# A nanobody against the loops and strands of CutA

An aspartate on a loop of the divalent-cation tolerance protein CutA marks this site: the starting nanobody's CDR1 and CDR3 loops both reach it with hydrogen bonds. Nearby lie aromatic rings and more acidic side chains. Every structure and binding outcome here is computed, and none is measured.

Target: MKLIVYCTCPDKGVAETIAEMLVERRLAACVNILPQVQSIYRWQGQIEHDDEILLLIKSDVAHFESLREAIMAQHPYDLPEIIGVPVAAGHPEYLTWITNELTKS

Starting nanobody: QVQLQESGGGLVQPGGSLRLSCAASGFTFSSSNMYWVRQAPEKGLEWVSTISSDGSITYYKDSVKGRFTVSRDNAKNTLYLQMNSLKPEDAAQYYCATGMIHGRGLEYRGQGTQVTVSS

Here is the predicted structure of the unmutated complex.
């Protein structure tokens, strides 16, 4: 089962370092980097607004645990956002390409 | 009771250097990742640097890489930030912190120390 994994980063350099590592280690086939995401959340009784960088990571269920551990090892947050969303449908050749990139040696 | 006290701020000319310190108490410092964040007037908090609990891994915001060095002394429960080649855009209130989520929303932070850069 293919996943889109969401991960937010505090800085472009952190985002690029993580994205390159995931592709190099074949834990992701592709990572999109979205440079401007506003995160809004409650913290200590107040609504906070942060500017962050969003990673959209193309992977699968079989690699998710290794992908999560690899992100944790390089992410500067104590509680990083790492959430997998199942791909319900996709272009068959693109989905096959993802499988091939994750399973090559 | 968690306490974080920053010191070492001041006025410096562009290109100058400052060394910030953060004295920590009330928690197990050696088991906590530590952070430097900063806030300029009328702006949000900005993540600057992270150091892992044992000091083996450091992270820097792109704009400060090569100029700033984070370090810690777990025997003294003290966090440091060496700031070299300071620029006007580095002027801010600097805070040490722990418990970072989303670059802000810190579990604990100190009162901060002011860094001013002017010619």
């Amino acid at each position: 089962m293919k996943l889109i994994v969401y991960c937010t980063c505090p800085d472009k350099g952190v985002a690029e370092t993580i994205a390159e590592m995931l592709v190099e280690r074949r834990l992701a086939a592709c990572v999109n980097i979205l440079p401007q995401v506003q995160s809004i959340y409650r913290w200590q009784g107040q609504i906070e607004h942060d500017d962050e960088i969003l990673l959209l990571i193309k992977s699968d269920v079989a690699h998710f645990e290794s992908l999560r551990e690899a992100i944790m090892a390089q992410h500067p947050y104590d509680l990083p956002e790492i959430i997998g969303v199942p791909v319900a449908a996709g272009h068959p050749e693109y989905l096959t390409w993802i499988t091939n990139e994750l399973t090559k040696s | 009771q968690v306490q974080l006290q920053e010191s070492g701020g001041g006025l410096v000319q562009p290109g100058g250097s400052l060394r910030l310190s953060c004295a920590a108490s009330g928690f197990t410092f050696s088991s906590s990742n530590m952070y430097w964040v900063r806030q300029a007037p009328e702006k949000g908090l900005e993540w600057v640097s992270t150091i892992s609990s044992d000091g083996s891994i450091t992270y820097y915001k792109d704009s400060v890489k090569g100029r700033f060095t984070v370090s810690r002394d777990n025997a003294k429960n003290t966090l440091y930030l060496q700031m070299n080649s300071l620029k006007p855009e580095d002027a801010a209130q600097y805070y040490c912190a722990t418990g970072m989520i989303h670059g802000r929303g810190l579990e604990y932070r100190g009162q901060g120390t002011q860094v001013t850069v002017s010619s």

Numbering is sequential along each chain and follows no antibody scheme. Every substitution is in the binder, and each round is compared with the working design, the best so far.

## The CDR3 backbone and CDR2

Problem 1. What follows from changing methionine 100 to leucine, glycine 103 to alanine and leucine 106 to proline, all in CDR3?

Solution. Predicted affinity decreases. The original backbone hydrogen-bonds to target Asp78, Tyr77 and Trp43, while the variant cannot be placed reliably. Proline restricts the backbone and lacks an amide hydrogen, but its effect is not isolated.

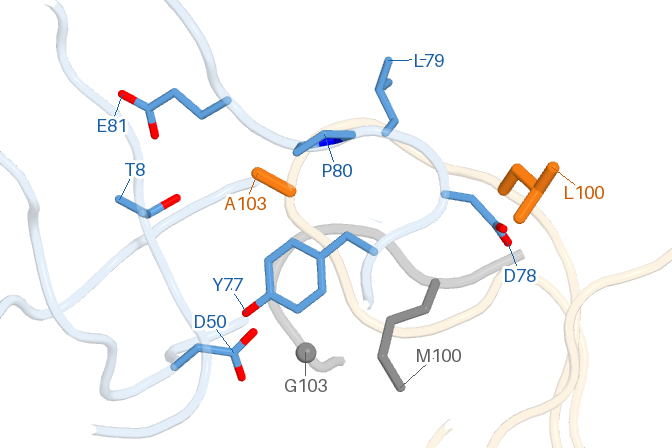
Methionine 100 to leucine and glycine 103 to alanine, overlaid on the earlier pose near target Tyr77 and Asp78, with old side chains gray, new ones orange and target residues blue. Here and below, any dashes link polar atoms that lie close in one sampled model; a bond that most other predictions lack is treated as absent in the text.

Problem 2. How does the binder fare with tyrosine 59 to glutamate in CDR2, plus leucine 106 to methionine and glutamate 107 to phenylalanine in CDR3?

Solution. It is predicted to bind more weakly, in an uncertain orientation. Binder Tyr59 originally lies against target Gln74, His75 and Pro76. Trading that ring for a negative charge may suit an acidic site poorly.

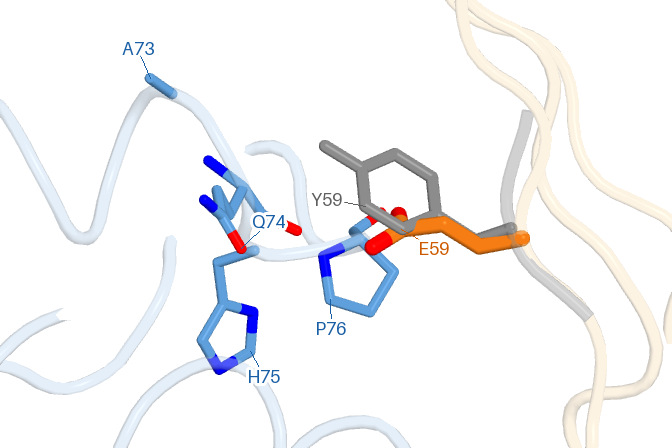
Tyrosine 59 to glutamate, beside target Gln74, His75 and Pro76.

Problem 3. What about arginine 104 to lysine, glycine 105 to tryptophan and glutamate 107 to glutamine?

Solution. Predicted affinity falls. Binder Arg104 starts with a salt bridge to target Asp50, and the binder's Gly105 backbone bonds to target Tyr41. Tryptophan could crowd this close approach, though no dependable structure shows it.

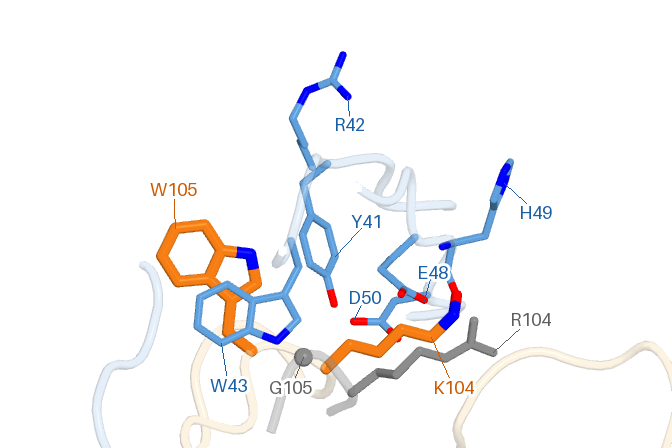
Arginine 104 to lysine and glycine 105 to tryptophan, near target Tyr41 and Asp50.

Problem 4. What happens with glycine 99 to glutamate and glycine 103 to tyrosine?

Solution. Weaker binding is predicted, with no settled pose. The glycines bond through their backbones to target Asp78 and Tyr77. Charge repulsion from the glutamate and crowding from the tyrosine are both plausible.

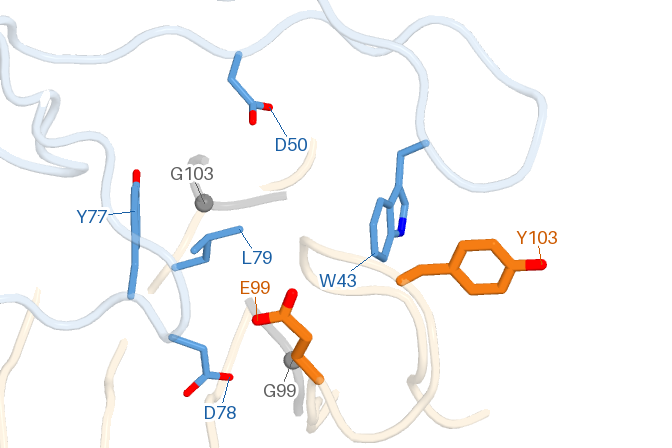
Glycine 99 to glutamate and glycine 103 to tyrosine, overlaid on the earlier pose near target Tyr77 and Asp78.

## The acidic patches

Problem 5. How do threonine 50 to leucine in CDR2 and histidine 102 to tyrosine in CDR3 perform?

Solution. The pair lowers predicted affinity. Binder Thr50 rests on target Pro76, and binder His102 touches target Tyr41 and hydrogen-bonds to Glu52. The larger replacements may fit badly, but their placement is unclear.

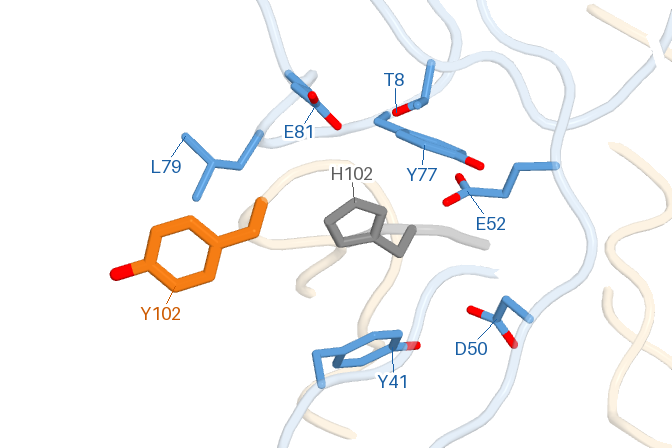
Histidine 102 to tyrosine, overlaid on the earlier pose near target Tyr41 and Glu52.

Problem 6. And threonine 50 to methionine, histidine 102 to valine and leucine 106 to aspartate?

Solution. Predicted affinity decreases, and no trustworthy complex emerges. Valine cannot reproduce histidine's hydrogen bond to target Glu52, and aspartate brings more acid to an acidic surface. Either could contribute, as could the longer methionine.

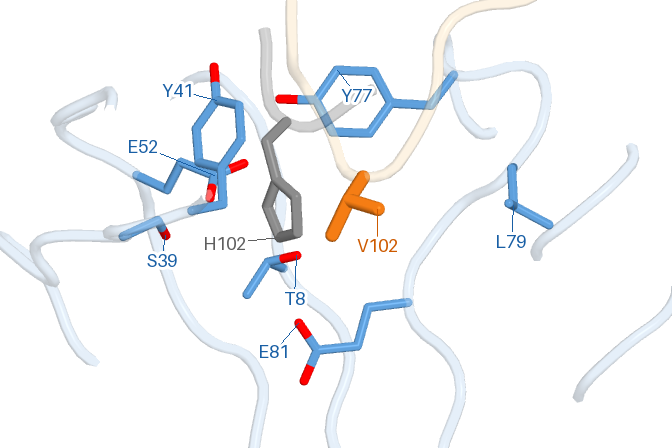
Histidine 102 to valine, near target Tyr41, Glu52 and Glu81.

Problem 7. What does methionine 100 to lysine do alone?

Solution. The variant is predicted to bind more weakly. Methionine lies against target Tyr77 while its backbone holds Asp78. The lysine variant has no reliable pose, which suggests that a complementary charge cannot replace methionine's fit.

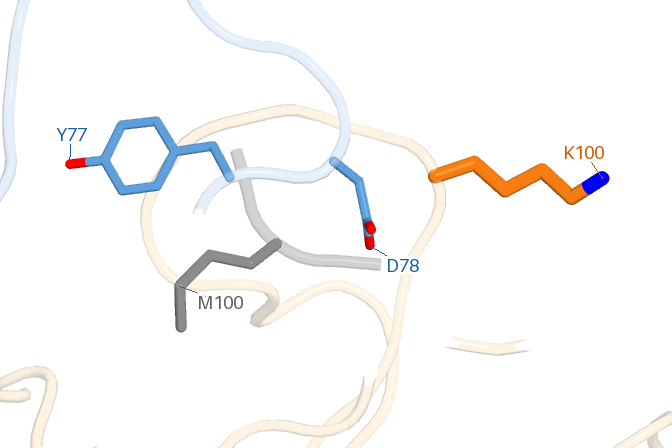
Methionine 100 to lysine, overlaid on the earlier pose beside target Tyr77 and Asp78.

Problem 8. What comes of asparagine 33 to arginine in CDR1, with histidine 102 to arginine and arginine 104 to serine?

Solution. Predicted affinity increases greatly, and all three substitutions enter the working design. Where binder Asn33 hydrogen-bonds to target Asp78, arginine forms a salt bridge and also reaches the target's His75 and Pro76 backbone. Binder Arg102 gives up histidine's bond to target Glu52 and lies across Tyr41, Trp43 and Leu79.

Binder Ser104 replaces the salt bridge to target Asp50 with a hydrogen bond and touches Glu48. Elsewhere, bonds to target Gln74 and Tyr77 disappear. Long, positive side chains plausibly suit this acidic, aromatic surface, but no single substitution can claim the gain.

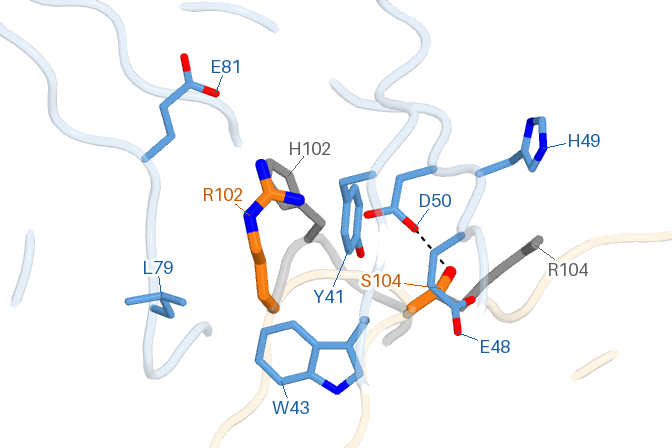
Histidine 102 to arginine and arginine 104 to serine, near target Tyr41, Trp43 and Asp50.

## Around the middle of CDR3

Problem 9. Where do glycine 105 to serine and leucine 106 to histidine lead?

Solution. Predicted affinity drops sharply. In the working design, these positions make backbone bonds to target Tyr41 and Trp43. Polar side chains may sit poorly by those rings, although the new arrangement is too uncertain to tell.

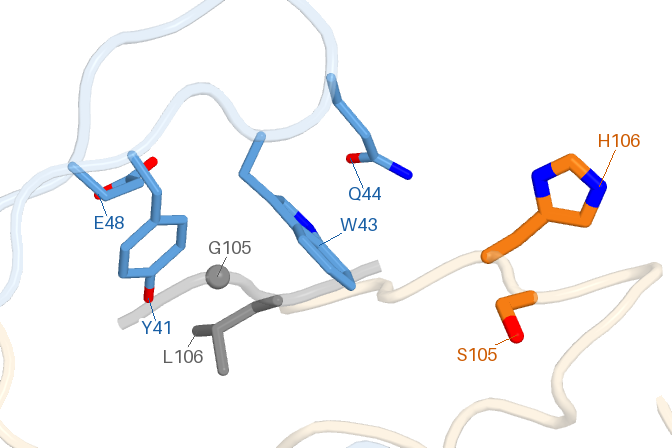
Glycine 105 to serine and leucine 106 to histidine, overlaid on the earlier pose near target Tyr41 and Trp43.

Problem 10. What is the effect of glycine 103 to threonine?

Solution. Much weaker binding is predicted, without a credible pose. The glycine only grazes target Tyr41, Asp50 and Tyr77, so its contacts explain little. A branched side chain may disturb the loop's shape.

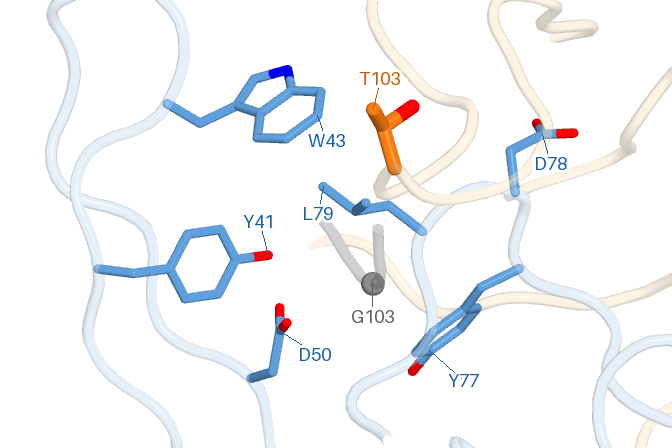
Glycine 103 to threonine, overlaid on the earlier pose near target Tyr41, Asp50 and Tyr77.

Problem 11. How about methionine 100 to glycine, arginine 102 to histidine and glycine 103 to proline?

Solution. Predicted affinity decreases steeply, leaving the complex ill-defined. Binder Met100 and Arg102 both lean on target Trp43 and Leu79 at this stage. The substitutions probably remove packing while altering how the loop bends.

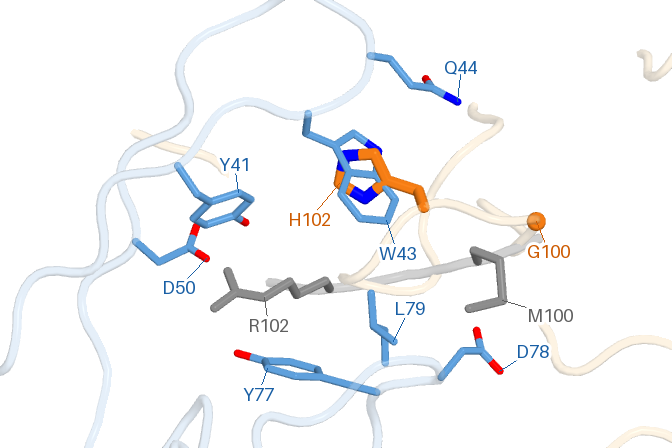
Methionine 100 to glycine and arginine 102 to histidine, overlaid on the earlier pose near target Trp43 and Leu79.

Problem 12. What results from tyrosine 59 to alanine and arginine 102 to serine?

Solution. This design is predicted to bind more weakly. Binder Ala59 loses tyrosine's bond to the target's Ala73 backbone and its packing on Gln74. Binder Ser102 finds hydrogen bonds to target Thr8, Leu79 and Glu81, but salt bridges elsewhere, to target Asp11 and Asp78, vanish. The new bonds apparently do not compensate.

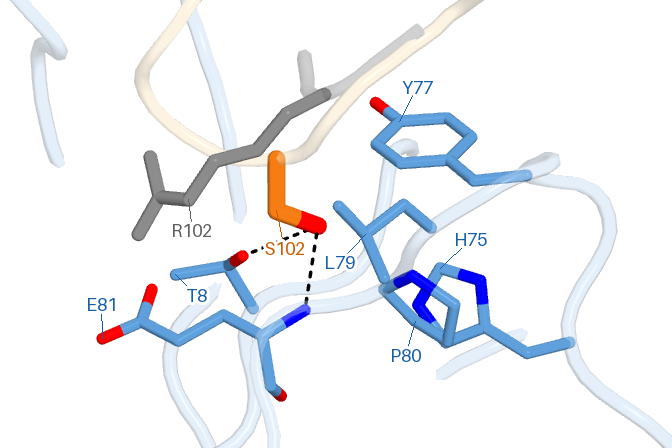
Arginine 102 to serine near target Thr8, Leu79 and Glu81, with the old binder overlaid on the new pose.

Problem 13. Where do glycine 103 to alanine and glycine 105 to alanine lead?

Solution. Predicted affinity increases, and the working design keeps both. Binder Ala105 retains the backbone bond to target Tyr41 and adds packing against Tyr41 and Trp43. Binder Ala103 only brushes the target, and binder Arg33 loses its salt bridge. The methyl groups may fill a small gap and stiffen the loop, though their effects are not separated.

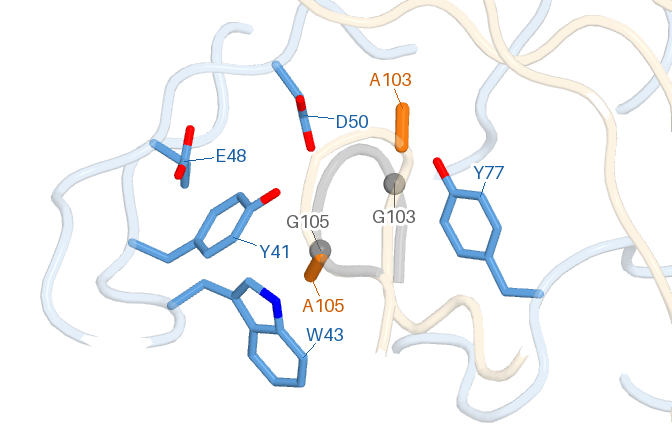
Glycine 103 to alanine and glycine 105 to alanine, near target Tyr41, Trp43 and Tyr77.

## The target's strands and the Asp78 loop

Problem 14. What happens with serine 104 to lysine and leucine 106 to asparagine?

Solution. The nanobody is predicted to bind far more weakly. Binder Ser104 holds target Asp50 through both backbone and hydroxyl. Lysine may disrupt that compact arrangement, but the variant's position is unresolved.

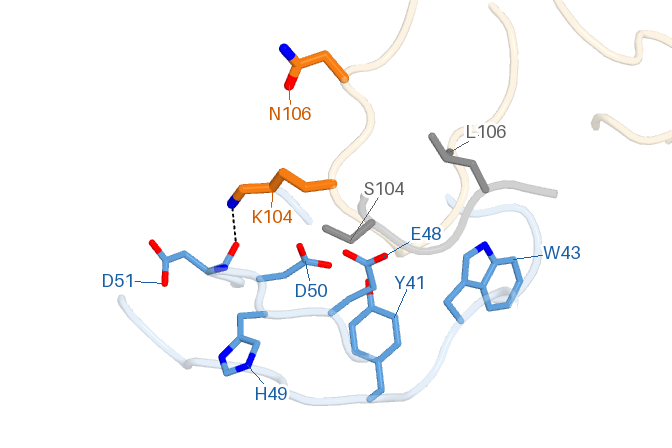
Serine 104 to lysine and leucine 106 to asparagine, near target Trp43, Glu48 and Asp50.

Problem 15. How do isoleucine 101 to methionine, arginine 102 to tyrosine and serine 104 to histidine fare?

Solution. They greatly decrease predicted affinity. Binder Arg102 by now forms salt bridges with target Glu52 and Glu81, which neutral tyrosine cannot replace. Binder Met101 loses isoleucine's packing on target Trp43 and Leu79, and binder His104 contacts target Tyr41 instead of Asp50. Any of these losses could matter.

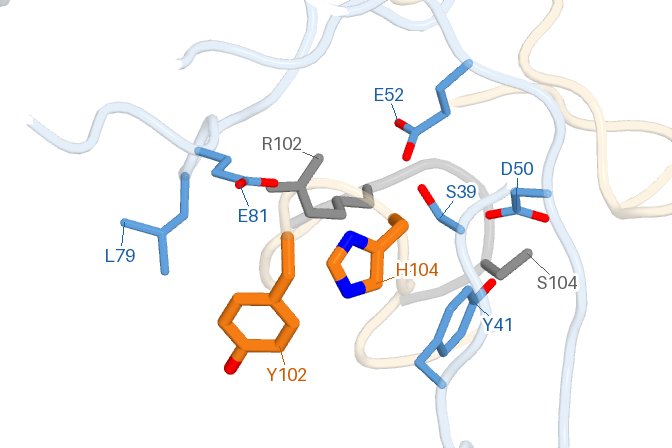
Arginine 102 to tyrosine and serine 104 to histidine near target Tyr41, Asp50 and Glu52, with the old binder overlaid on the new pose.

Problem 16. What does methionine 100 to leucine do alone?

Solution. Predicted affinity falls a long way, and the pose becomes unreliable. Methionine here rests on target Tyr77, its backbone bonded to Asp78. Since leucine is also hydrophobic, methionine's flexible, unbranched shape probably matters.

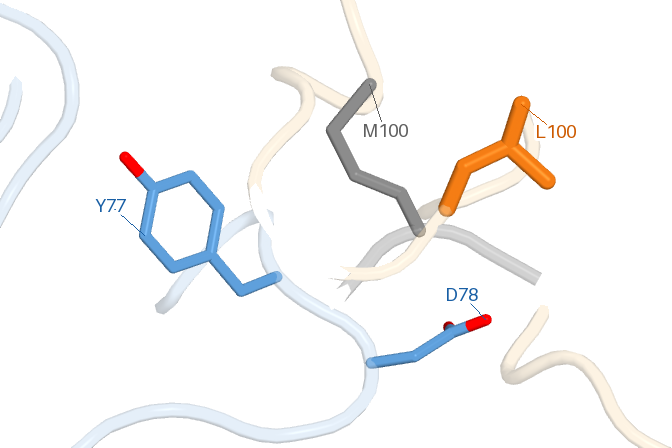
Methionine 100 to leucine, beside target Tyr77 and Asp78.

Problem 17. What does leucine 106 to alanine do alone?

Solution. The variant is predicted to bind more tightly and becomes the working design. The backbone bond to target Trp43 persists. Elsewhere, target Tyr77 gains packing from binder Tyr35 and Trp47 and a backbone bond from binder Ala103, while some packing on target Pro76 and Asp11 is lost. A smaller side chain may let the loop settle.

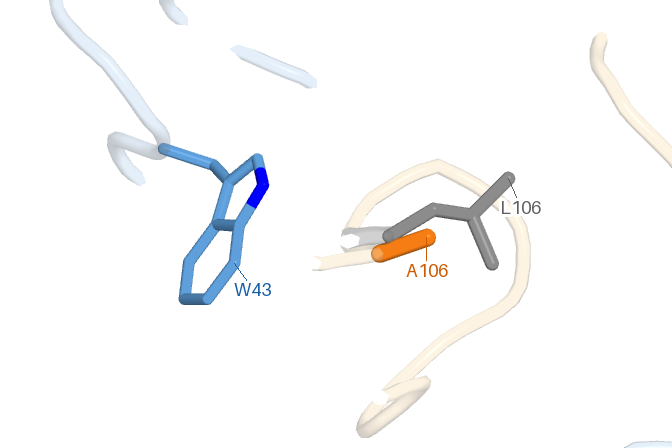
Leucine 106 to alanine, beside target Trp43.

## CDR1 and the wider interface

Problem 18. What follows from arginine 33 to lysine, arginine 102 to tyrosine and serine 104 to lysine?

Solution. Predicted affinity decreases sharply. Binder Lys33 keeps the charge but loses arginine's bonds to the backbone of target His75, Pro76 and Tyr77. Binder Tyr102 hydrogen-bonds to target Glu81 but forms no salt bridges. Binder Lys104 still engages target Asp50, so the lost arginines are the likelier causes.

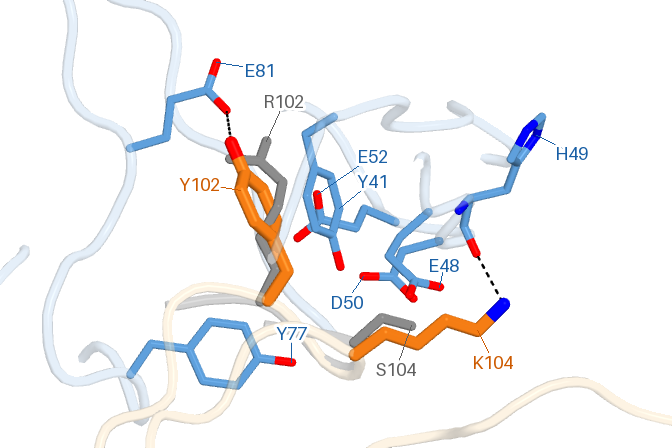
Arginine 102 to tyrosine and serine 104 to lysine, near target Asp50, Glu52 and Glu81.

Problem 19. What about tyrosine 35 to proline in CDR1, tyrosine 59 to arginine and alanine 105 to leucine?

Solution. Far weaker binding is predicted. Binder Pro35 keeps none of tyrosine's contacts with target Pro76, Tyr77 and Asp78. Binder Arg59 bonds to target Gln74 but loses the ring's packing, while binder Leu105 still touches target Tyr41 and Trp43 without the backbone bond. Binder Arg33 regains its salt bridge to target Asp78, apparently too little to offset these losses.

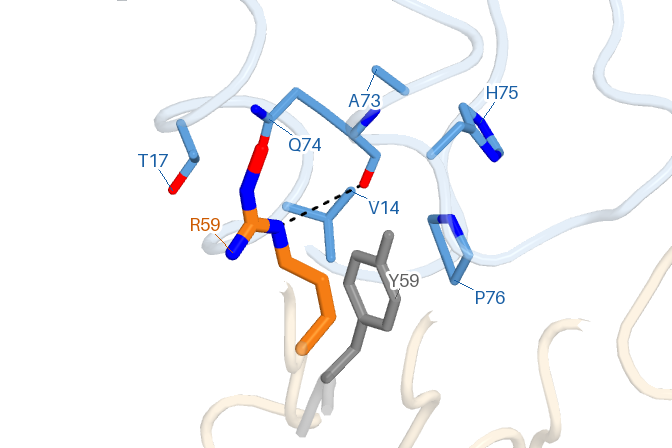
Tyrosine 59 to arginine, near target Gln74, His75 and Pro76.

## The whole interface

The best design comes from round 17 and is predicted to bind far more tightly than the start. It carries Arg33, Arg102 and Ser104 from round 8, Ala103 and Ala105 from round 13, and Ala106.

Final nanobody: QVQLQESGGGLVQPGGSLRLSCAASGFTFSSSRMYWVRQAPEKGLEWVSTISSDGSITYYKDSVKGRFTVSRDNAKNTLYLQMNSLKPEDAAQYYCATGMIRASAAEYRGQGTQVTVSS

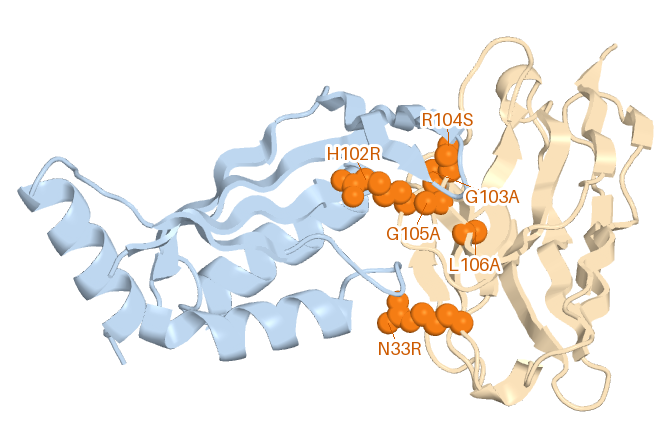
The final complex, with the target pale blue, the binder pale orange and side chains that differ from the start as orange spheres.

Around CutA's loop from His75 to Leu79, the predictions favor a binder with arginine at 33 to bond to the backbone, tyrosines at 35 and 59 to combine packing with hydrogen bonds, methionine at 100 and hydrophobic isoleucine at 101. Binder framework residues Trp47 and Lys61 add packing and a salt bridge to target Asp11, though no round tests them.

Along the target's strands, they favor arginine at binder position 102, facing target Glu52 and Glu81, and a small hydrogen-bonding serine at 104, facing target Asp50. Alanines at binder positions 103, 105 and 106 suit a stretch that binds largely through its backbone. Most of these preferences rest on combined substitutions.

The clearest things to avoid, each tested alone, are leucine or lysine at 100 and threonine at 103. Less directly, the predictions disfavor replacing the interface tyrosines or the arginines at 33 and 102, and adding bulk or negative charge along CDR3.